Biochemist: The target is a TIGR03618 family F420-dependent PPOX class oxidoreductase from Actinomycetota: MTDAEIAEFLAPPRNLQVATINRDGTPHLVTMYYAVIDDRIAFWTYRKSQKVLNLRRDPRITVLVEDGTAYGELRGVQMAGRAILSDDHEAVMDVGKRLFVRYFGDLDDAAMAGVEASGAKRVAITVEPDRVVSWDHRKLGGTY

The starting design is a 64-residue minibinder: MEEERIRELKERIRARIELMRRTSDPRERRELDRLEERAERADSVAELRKIMAILFMRFLNNQD

The two are predicted to dock like this:
């Protein structure tokens, strides 16, 4: 995929697979919801979660977004790089609000209160990619 | 007008449940199925808004 195609692929709500490095070197793998902020993948999570403990020790992160069930329709984007963590309340709330809008639409007062309550114990994480790999099997046609 | 809004809310609920199923264990999937059935039976905007609020709370709780 081109950079523009990757941006289009990431734009709709999808699931994000997140890999971080445990103390013993084994991968920690979880599914998260994500936002796109300034062309970077961002999410939020409890500040005492295993993935946050891992990232504070070792900032290496790999993320994957994929879609499709039939072989000819498989698409995906994998990014390997570094996580940037922020405990700043405004940064955490920006991610939380963008997540709600992305996955649920309108951000009314009740939704805002839920985002504020959830954000109180969370950290914001931004992915800075060093390497990006992507695939789009819809481009294969029948010629291979 | 209200009929169209009911249809739109049901479609939104279905789409969010489908996305959440992909990250849910079998127990959570059964809860999502119950919510989807409740949404399909709903005949008012007020009931559908209650279901959407429940989905939002489950969405927040499913993020570790």
């Amino acid at each position: 995929m081109t950079d523009a195609e990757i941006a289009e692929f990431l734009a709709p709500p999808r699931n994000l697979q997140v890999a971080t490095i445990n103390r013993d070197g084994t991968p920690h793998l979880v599914t998260m919801y994500y936002a796109v902020i300034d062309d970077r993948i961002a999410f939020w999570t409890y500040r005492k979660s295993q993935k946050v403990l891992n990232l504070r020790r070792d900032p290496r992160i790999t993320v994957l977004v994929e879609d499709g069930t039939a072989y000819g329709e498989l698409r995906g984007v994998q990014m390997a790089g570094r996580a940037i963590l922020s405990d700043d309340h405004e940064a955490v709330m920006d991610v939380g609000k963008r997540l709600f809008v992305r996955y649920f639409g309108d951000l009314d007062d009740a939704a805002m209160a839920g985002v504020e309550a959830s954000g109180a114990k969370r950290v914001a994480i931004t992915v800075e990619p060093d390497r990006v790999v992507s695939w789009d099997h819809r481009k294969l046609g029948g010629t291979y | 007008m209200e009929e169209e809004r009911i249809r739109e809310l049901k479609e939104r609920i279905r789409a969010r449940i489908e996305l959440m199923r992909r990250t849910s264990d079998p127990r959570e999937r059964r809860e999502l199925d119950r919510l989807e059935e409740r949404a399909e039976r709903a005949d008012s905007v007020a009931e559908l808004r209650k279901i959407m609020a429940i989905l939002f709370m489950r969405f927040l709780n499913n993020q570790d």

Where do they meet?

Structural biologist: Binder helices 1 and 3 cover a largely aromatic target surface that includes Y33, F100, Y103 and F104, while the binder's tail reaches target W44, T45, Y46 and R122. All structures and binding effects here are predictions and may be mistaken.

Biochemist: What does M52A do? That helix 3 methionine rests against target F104.

Structural biologist: It ranks far better and becomes the running best. Alanine still touches F104, and binder R12 and M20 now reach that ring, with R12 also hydrogen bonding to its backbone. Despite some lost contacts at binder F56 and F59, the smaller side chain probably lets both helices settle around F104.

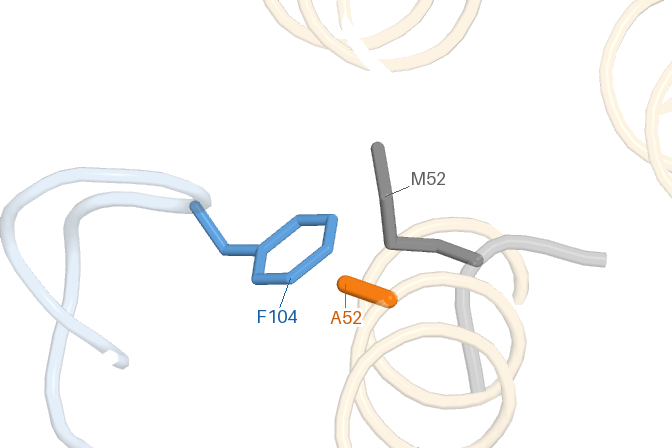
M52A beside target F104, with the old side chain gray, the new one orange and target residues blue. Here and below, any dashes link polar atoms that lie close in one sampled model; the description keeps to bonds found in a majority of the models.

Biochemist: And A52S+L55V? Both helix 3 residues contact target F104.

Structural biologist: The pair is computed to be strongly unfavorable, and no reliable binding mode emerges. A hydroxyl may suit the ring poorly, or valine may fall short of it.

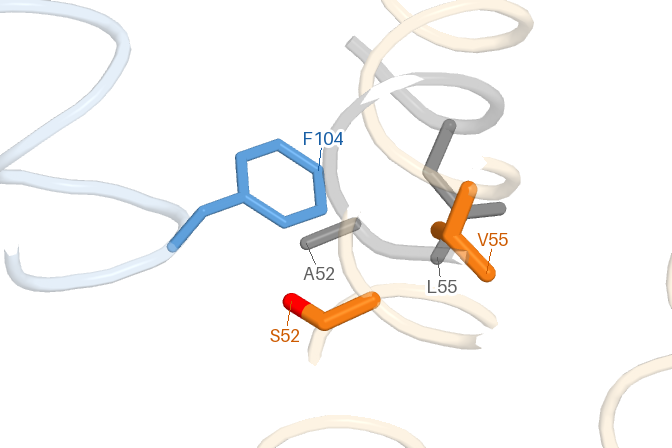
A52S+L55V with target F104.

Biochemist: Take T23H+M57V. In helix 1, T23 touches target T31 and hydrogen bonds to Y33; in helix 3, M57 lies against target G114.

Structural biologist: This ranks better and is carried forward. Histidine keeps both interactions and adds packing against Y33, while valine still covers G114. Binder N61 loses its hold on target W44 and R122. The added ring contact may help, but neither mutation is tested alone.

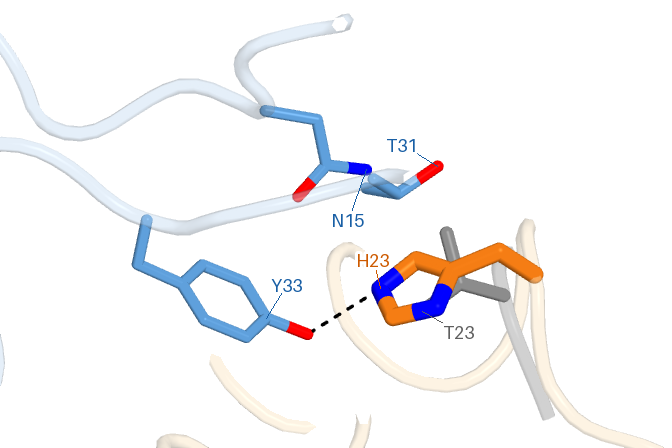
T23H with target N15, T31 and Y33.

Biochemist: What about A53V+N62S? A53, in helix 3, grazes target F100, and N62, in the tail, has no lasting contact.

Structural biologist: The variant is computed to be favorable and becomes the running best. Valine fits against target F100, A110 and A111, whereas serine only brushes R122. Filling that nonpolar patch is a plausible explanation, though serine could contribute.

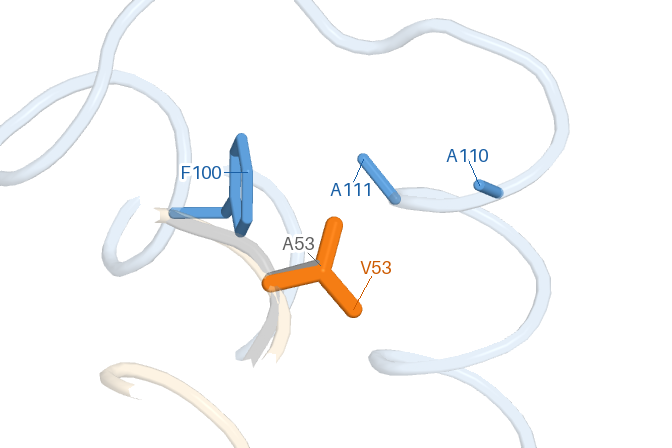
A53V with target F100, A110 and A111.

Biochemist: How does M20Q+L60V fare? M20, in helix 1, skims target Y33 and F104; L60, in helix 3, nestles against Y33, Y103 and F104.

Structural biologist: It ranks far worse. Q20 finds no steady partner, and V60 leaves the aromatic cluster for target R122. Binder R12 and R16 lose their hydrogen bonds to the target backbone. Less hydrocarbon against those rings may let the binder shift.

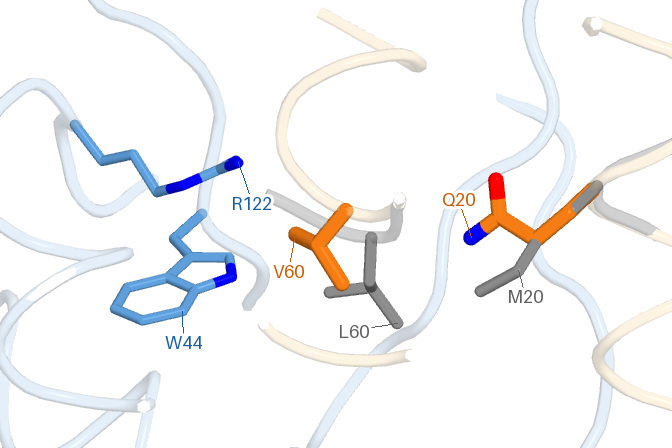
M20Q+L60V with target W44 and R122, the old binder laid onto the new pose.

Biochemist: Consider R12H. This helix 1 arginine lies along target F104 and hydrogen bonds to its backbone.

Structural biologist: That is computed to be unfavorable. Histidine makes no persistent contact, presumably because it lacks the reach of arginine.

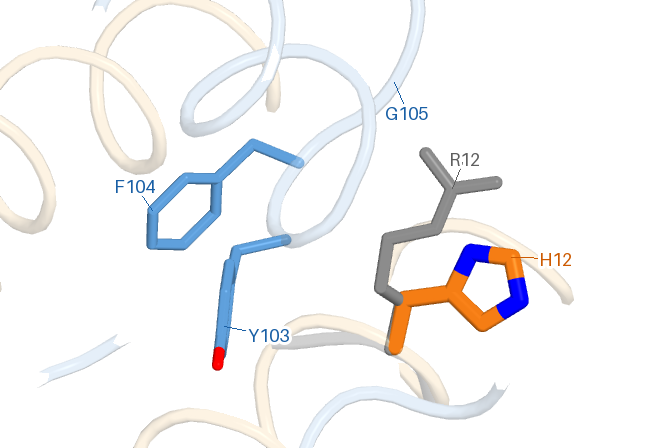
R12H with target Y103, F104 and G105.

Biochemist: And R12H+R22Q, changing both that F104 contact and a helix 1 arginine that grazes target N15?

Structural biologist: This too ranks worse. Q22 hydrogen bonds to N15 and binder M20 settles against target Y33, but H12 is again disengaged, and the gains apparently do not compensate.

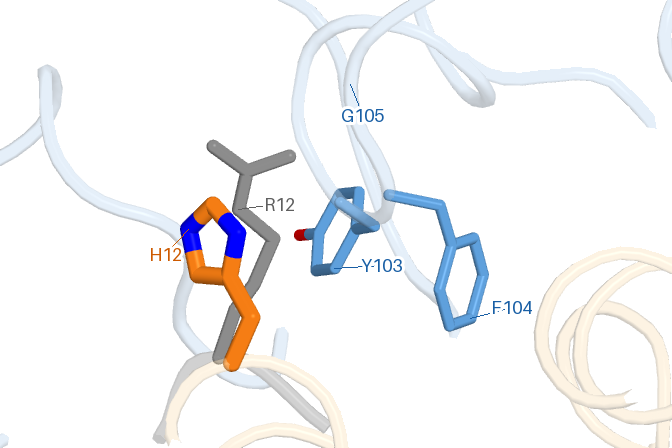
R12H with target Y103, F104 and G105.

Biochemist: What happens with M20Q+R49T? M20 lightly touches target Y33 and F104, and R49, in helix 3, forms a salt bridge with target D106.

Structural biologist: The combination is computed to be strongly unfavorable. Q20 hydrogen bonds to Y33 and T49 touches target A111, but the salt bridge disappears, as do hydrogen bonds from binder R12, L19 and H23. Either mutation could be responsible.

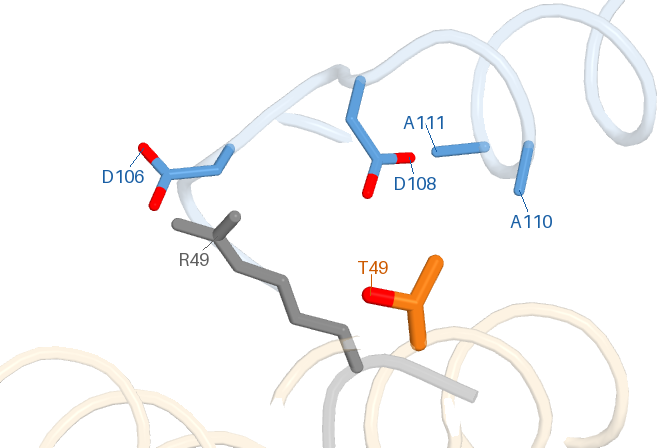
R49T with target D106, D108, A110 and A111.

Biochemist: Take R12H+D64N. R12 holds target F104, while the terminal D64 touches and hydrogen bonds to target T45 and Y46 and pairs with the charge of R122.

Structural biologist: It ranks worse. N64 loses the salt bridge but touches Y46 and makes backbone hydrogen bonds with target T45 and K51. H12 again has no partner, which could be enough to explain the decline.

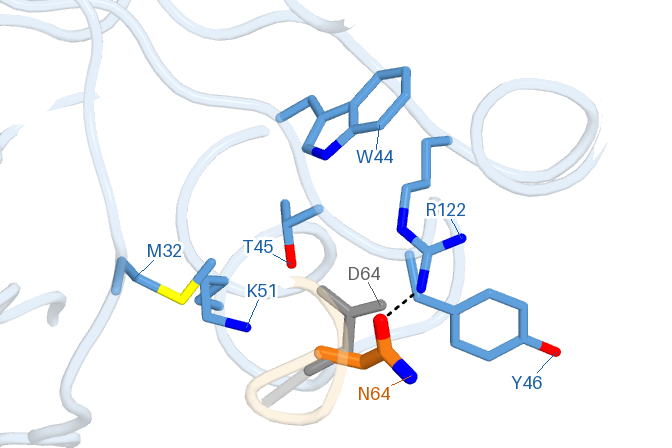
D64N with target M32, W44, T45, Y46, K51 and R122.

Biochemist: And M20Q+D64N, altering the light contact with target Y33 and F104 along with the tail's links to T45, Y46 and R122?

Structural biologist: That ranks far worse. Q20 only grazes Y33, N64 moves to target S49 and Q50, and binder R12 lets go of F104. Every variant containing M20Q has dropped sharply, suggesting that methionine matters more than its light contacts imply, though the mutation is never isolated.

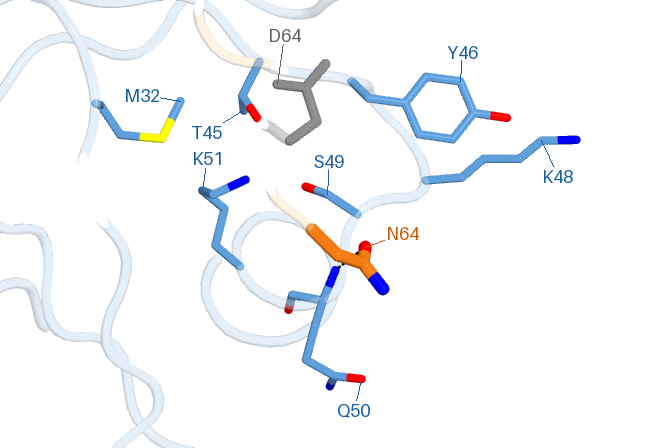
D64N with target M32, T45, Y46, K48, S49, Q50 and K51.

Biochemist: What about R22Q alone, where arginine just brushes target N15?

Structural biologist: It ranks about the same, so the running best stands. Glutamine hydrogen bonds to N15, but such a bond may do little more than replace one with water.

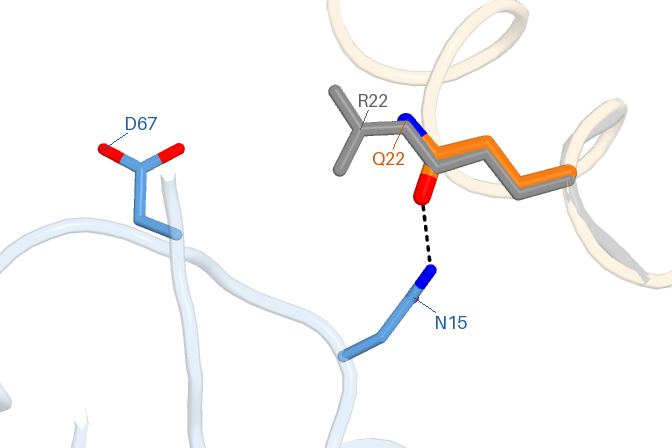
R22Q with target N15 and D67.

Biochemist: Consider R5K+L55H. R5, in helix 1, forms a salt bridge with target D106, and L55 leans on target F104.

Structural biologist: The pair is computed to be strongly unfavorable, and the binder cannot be placed with confidence. Lysine keeps the charge, so I suspect the polar histidine beside F104, but the two effects cannot be separated.

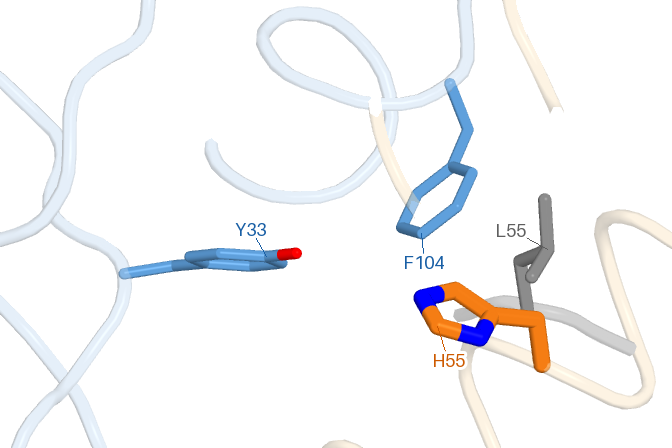
L55H with target Y33 and F104.

Biochemist: How does R49T do by itself, at the other salt bridge to target D106?

Structural biologist: It ranks far worse. Threonine only skims target D108. Being short and neutral, it cannot pair with D106, which probably explains the loss. This mutation could therefore account for the M20Q+R49T result unaided.

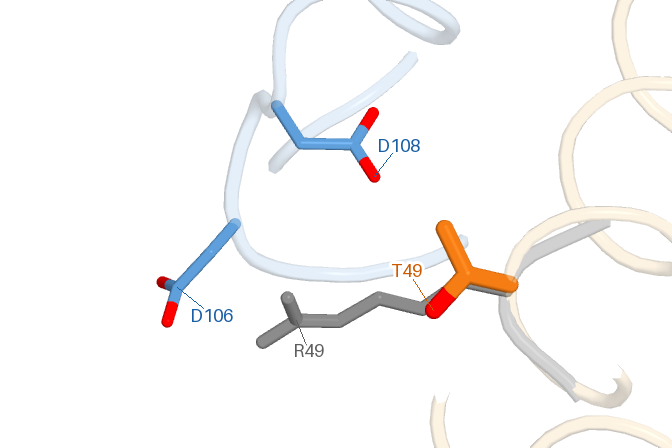
R49T with target D106 and D108.

Biochemist: And R22Q+D64N? R22 grazes target N15, and D64 engages target T45, Y46 and R122.

Structural biologist: The variant is computed to be roughly neutral and is not kept. Q22 again bonds to N15, while N64 has only faint contact with target M32, T45 and K51. The aspartate's many interactions thus seem to add little, perhaps because a chain end is mobile.

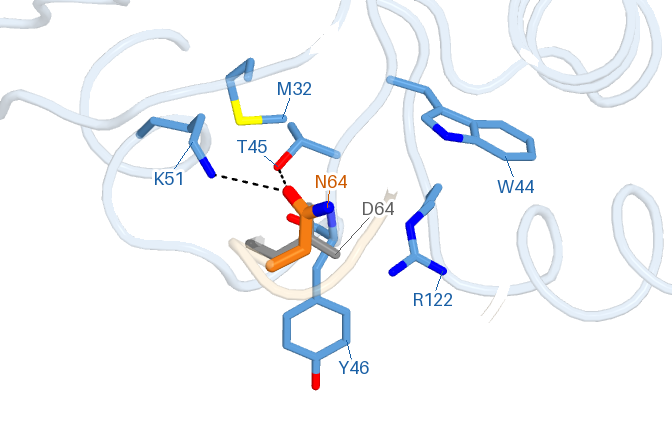
D64N with target M32, W44, T45, Y46, K51 and R122.

Biochemist: What about L19F+D64N? In helix 1, L19 sits against target P13, R14 and N15, with a backbone hydrogen bond to N15; D64 has those same tail contacts.

Structural biologist: It ranks far worse. F19 trades P13 and R14 for target T31 and Y33, and binder H23 loses its T31 contact and its bond to Y33. R12's bond to F104 also goes, and N64 has just a backbone hydrogen bond with K51. Since D64N was tolerated alongside R22Q, the bulky ring is the likelier cause.

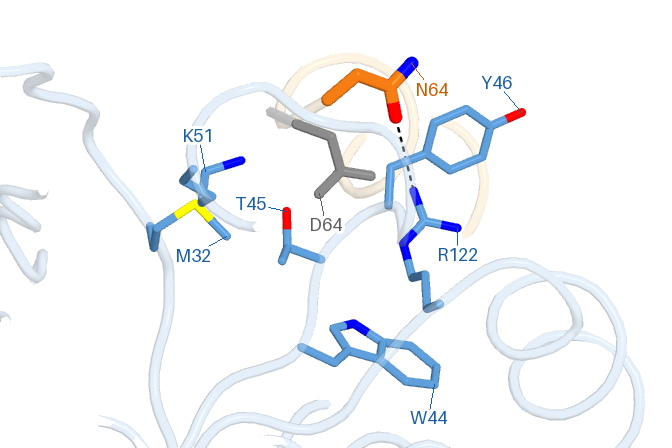
D64N with target M32, W44, T45, Y46, K51 and R122.

Biochemist: And L19F+M20A, changing the leucine on the target's P13 to N15 loop and the methionine near Y33 and F104?

Structural biologist: This is computed to be strongly unfavorable. F19 again lies against N15, T31 and Y33, A20 has no stable contact, and binder R12 and R16 lose their bonds to the target backbone. Phenylalanine may displace helix 1, though shortening M20 could also hurt.

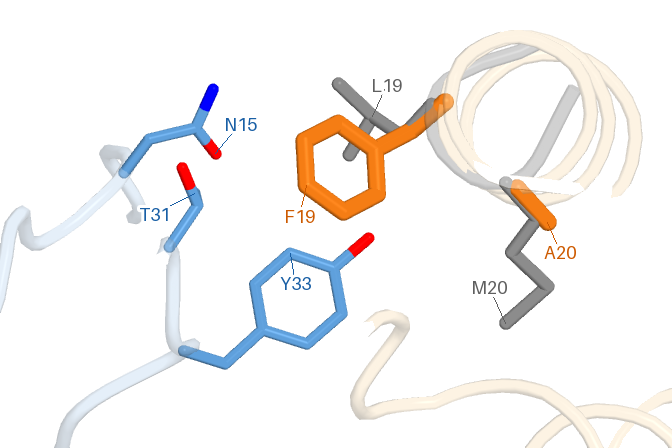
L19F+M20A with target N15, T31 and Y33, the old binder laid onto the new pose.

Biochemist: Which design is best overall?

Structural biologist: The one carrying T23H+M52A+A53V+M57V+N62S, which ranks far better than the start and has a confidently predicted interface: MEEERIRELKERIRARIELMRRHSDPRERRELDRLEERAERADSVAELRKIAVILFVRFLNSQD

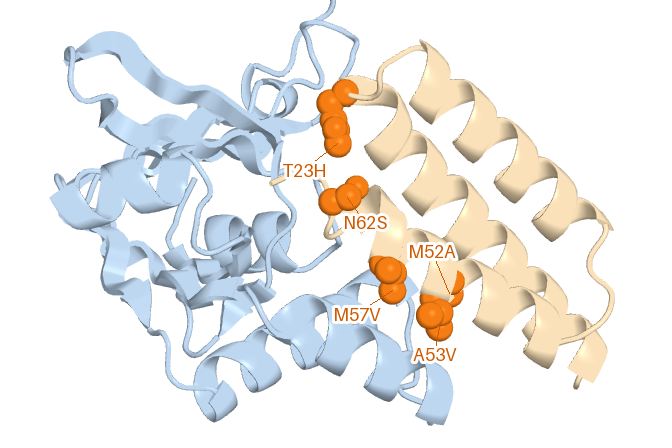
The whole final complex, with the target pale blue, the binder pale orange and side chains that differ from the start as orange spheres.

Biochemist: So what does this target want from a binder?

Structural biologist: The predictions favor a close nonpolar fit around target F104, with a small alanine at binder position 52, leucines at 55 and 60, and phenylalanine at 56. They favor long arginines too: binder R12 and R16 reach the backbone of target F104 and Y103, and R5 and R49 pair with target D106. Single mutations support A52, R12 and R49 most directly.

Valines at 53 and 57 against the target's A110 to G114 stretch, and histidine at 23 against its T31 and Y33, are favored as parts of pairs. Binder positions 22 and 64 appear tolerant. The predictions argue against methionine at 52 and shorter side chains at 12 or 49 and, on evidence from pairs only, against phenylalanine at 19 or smaller or more polar residues at 20, 55 and 60.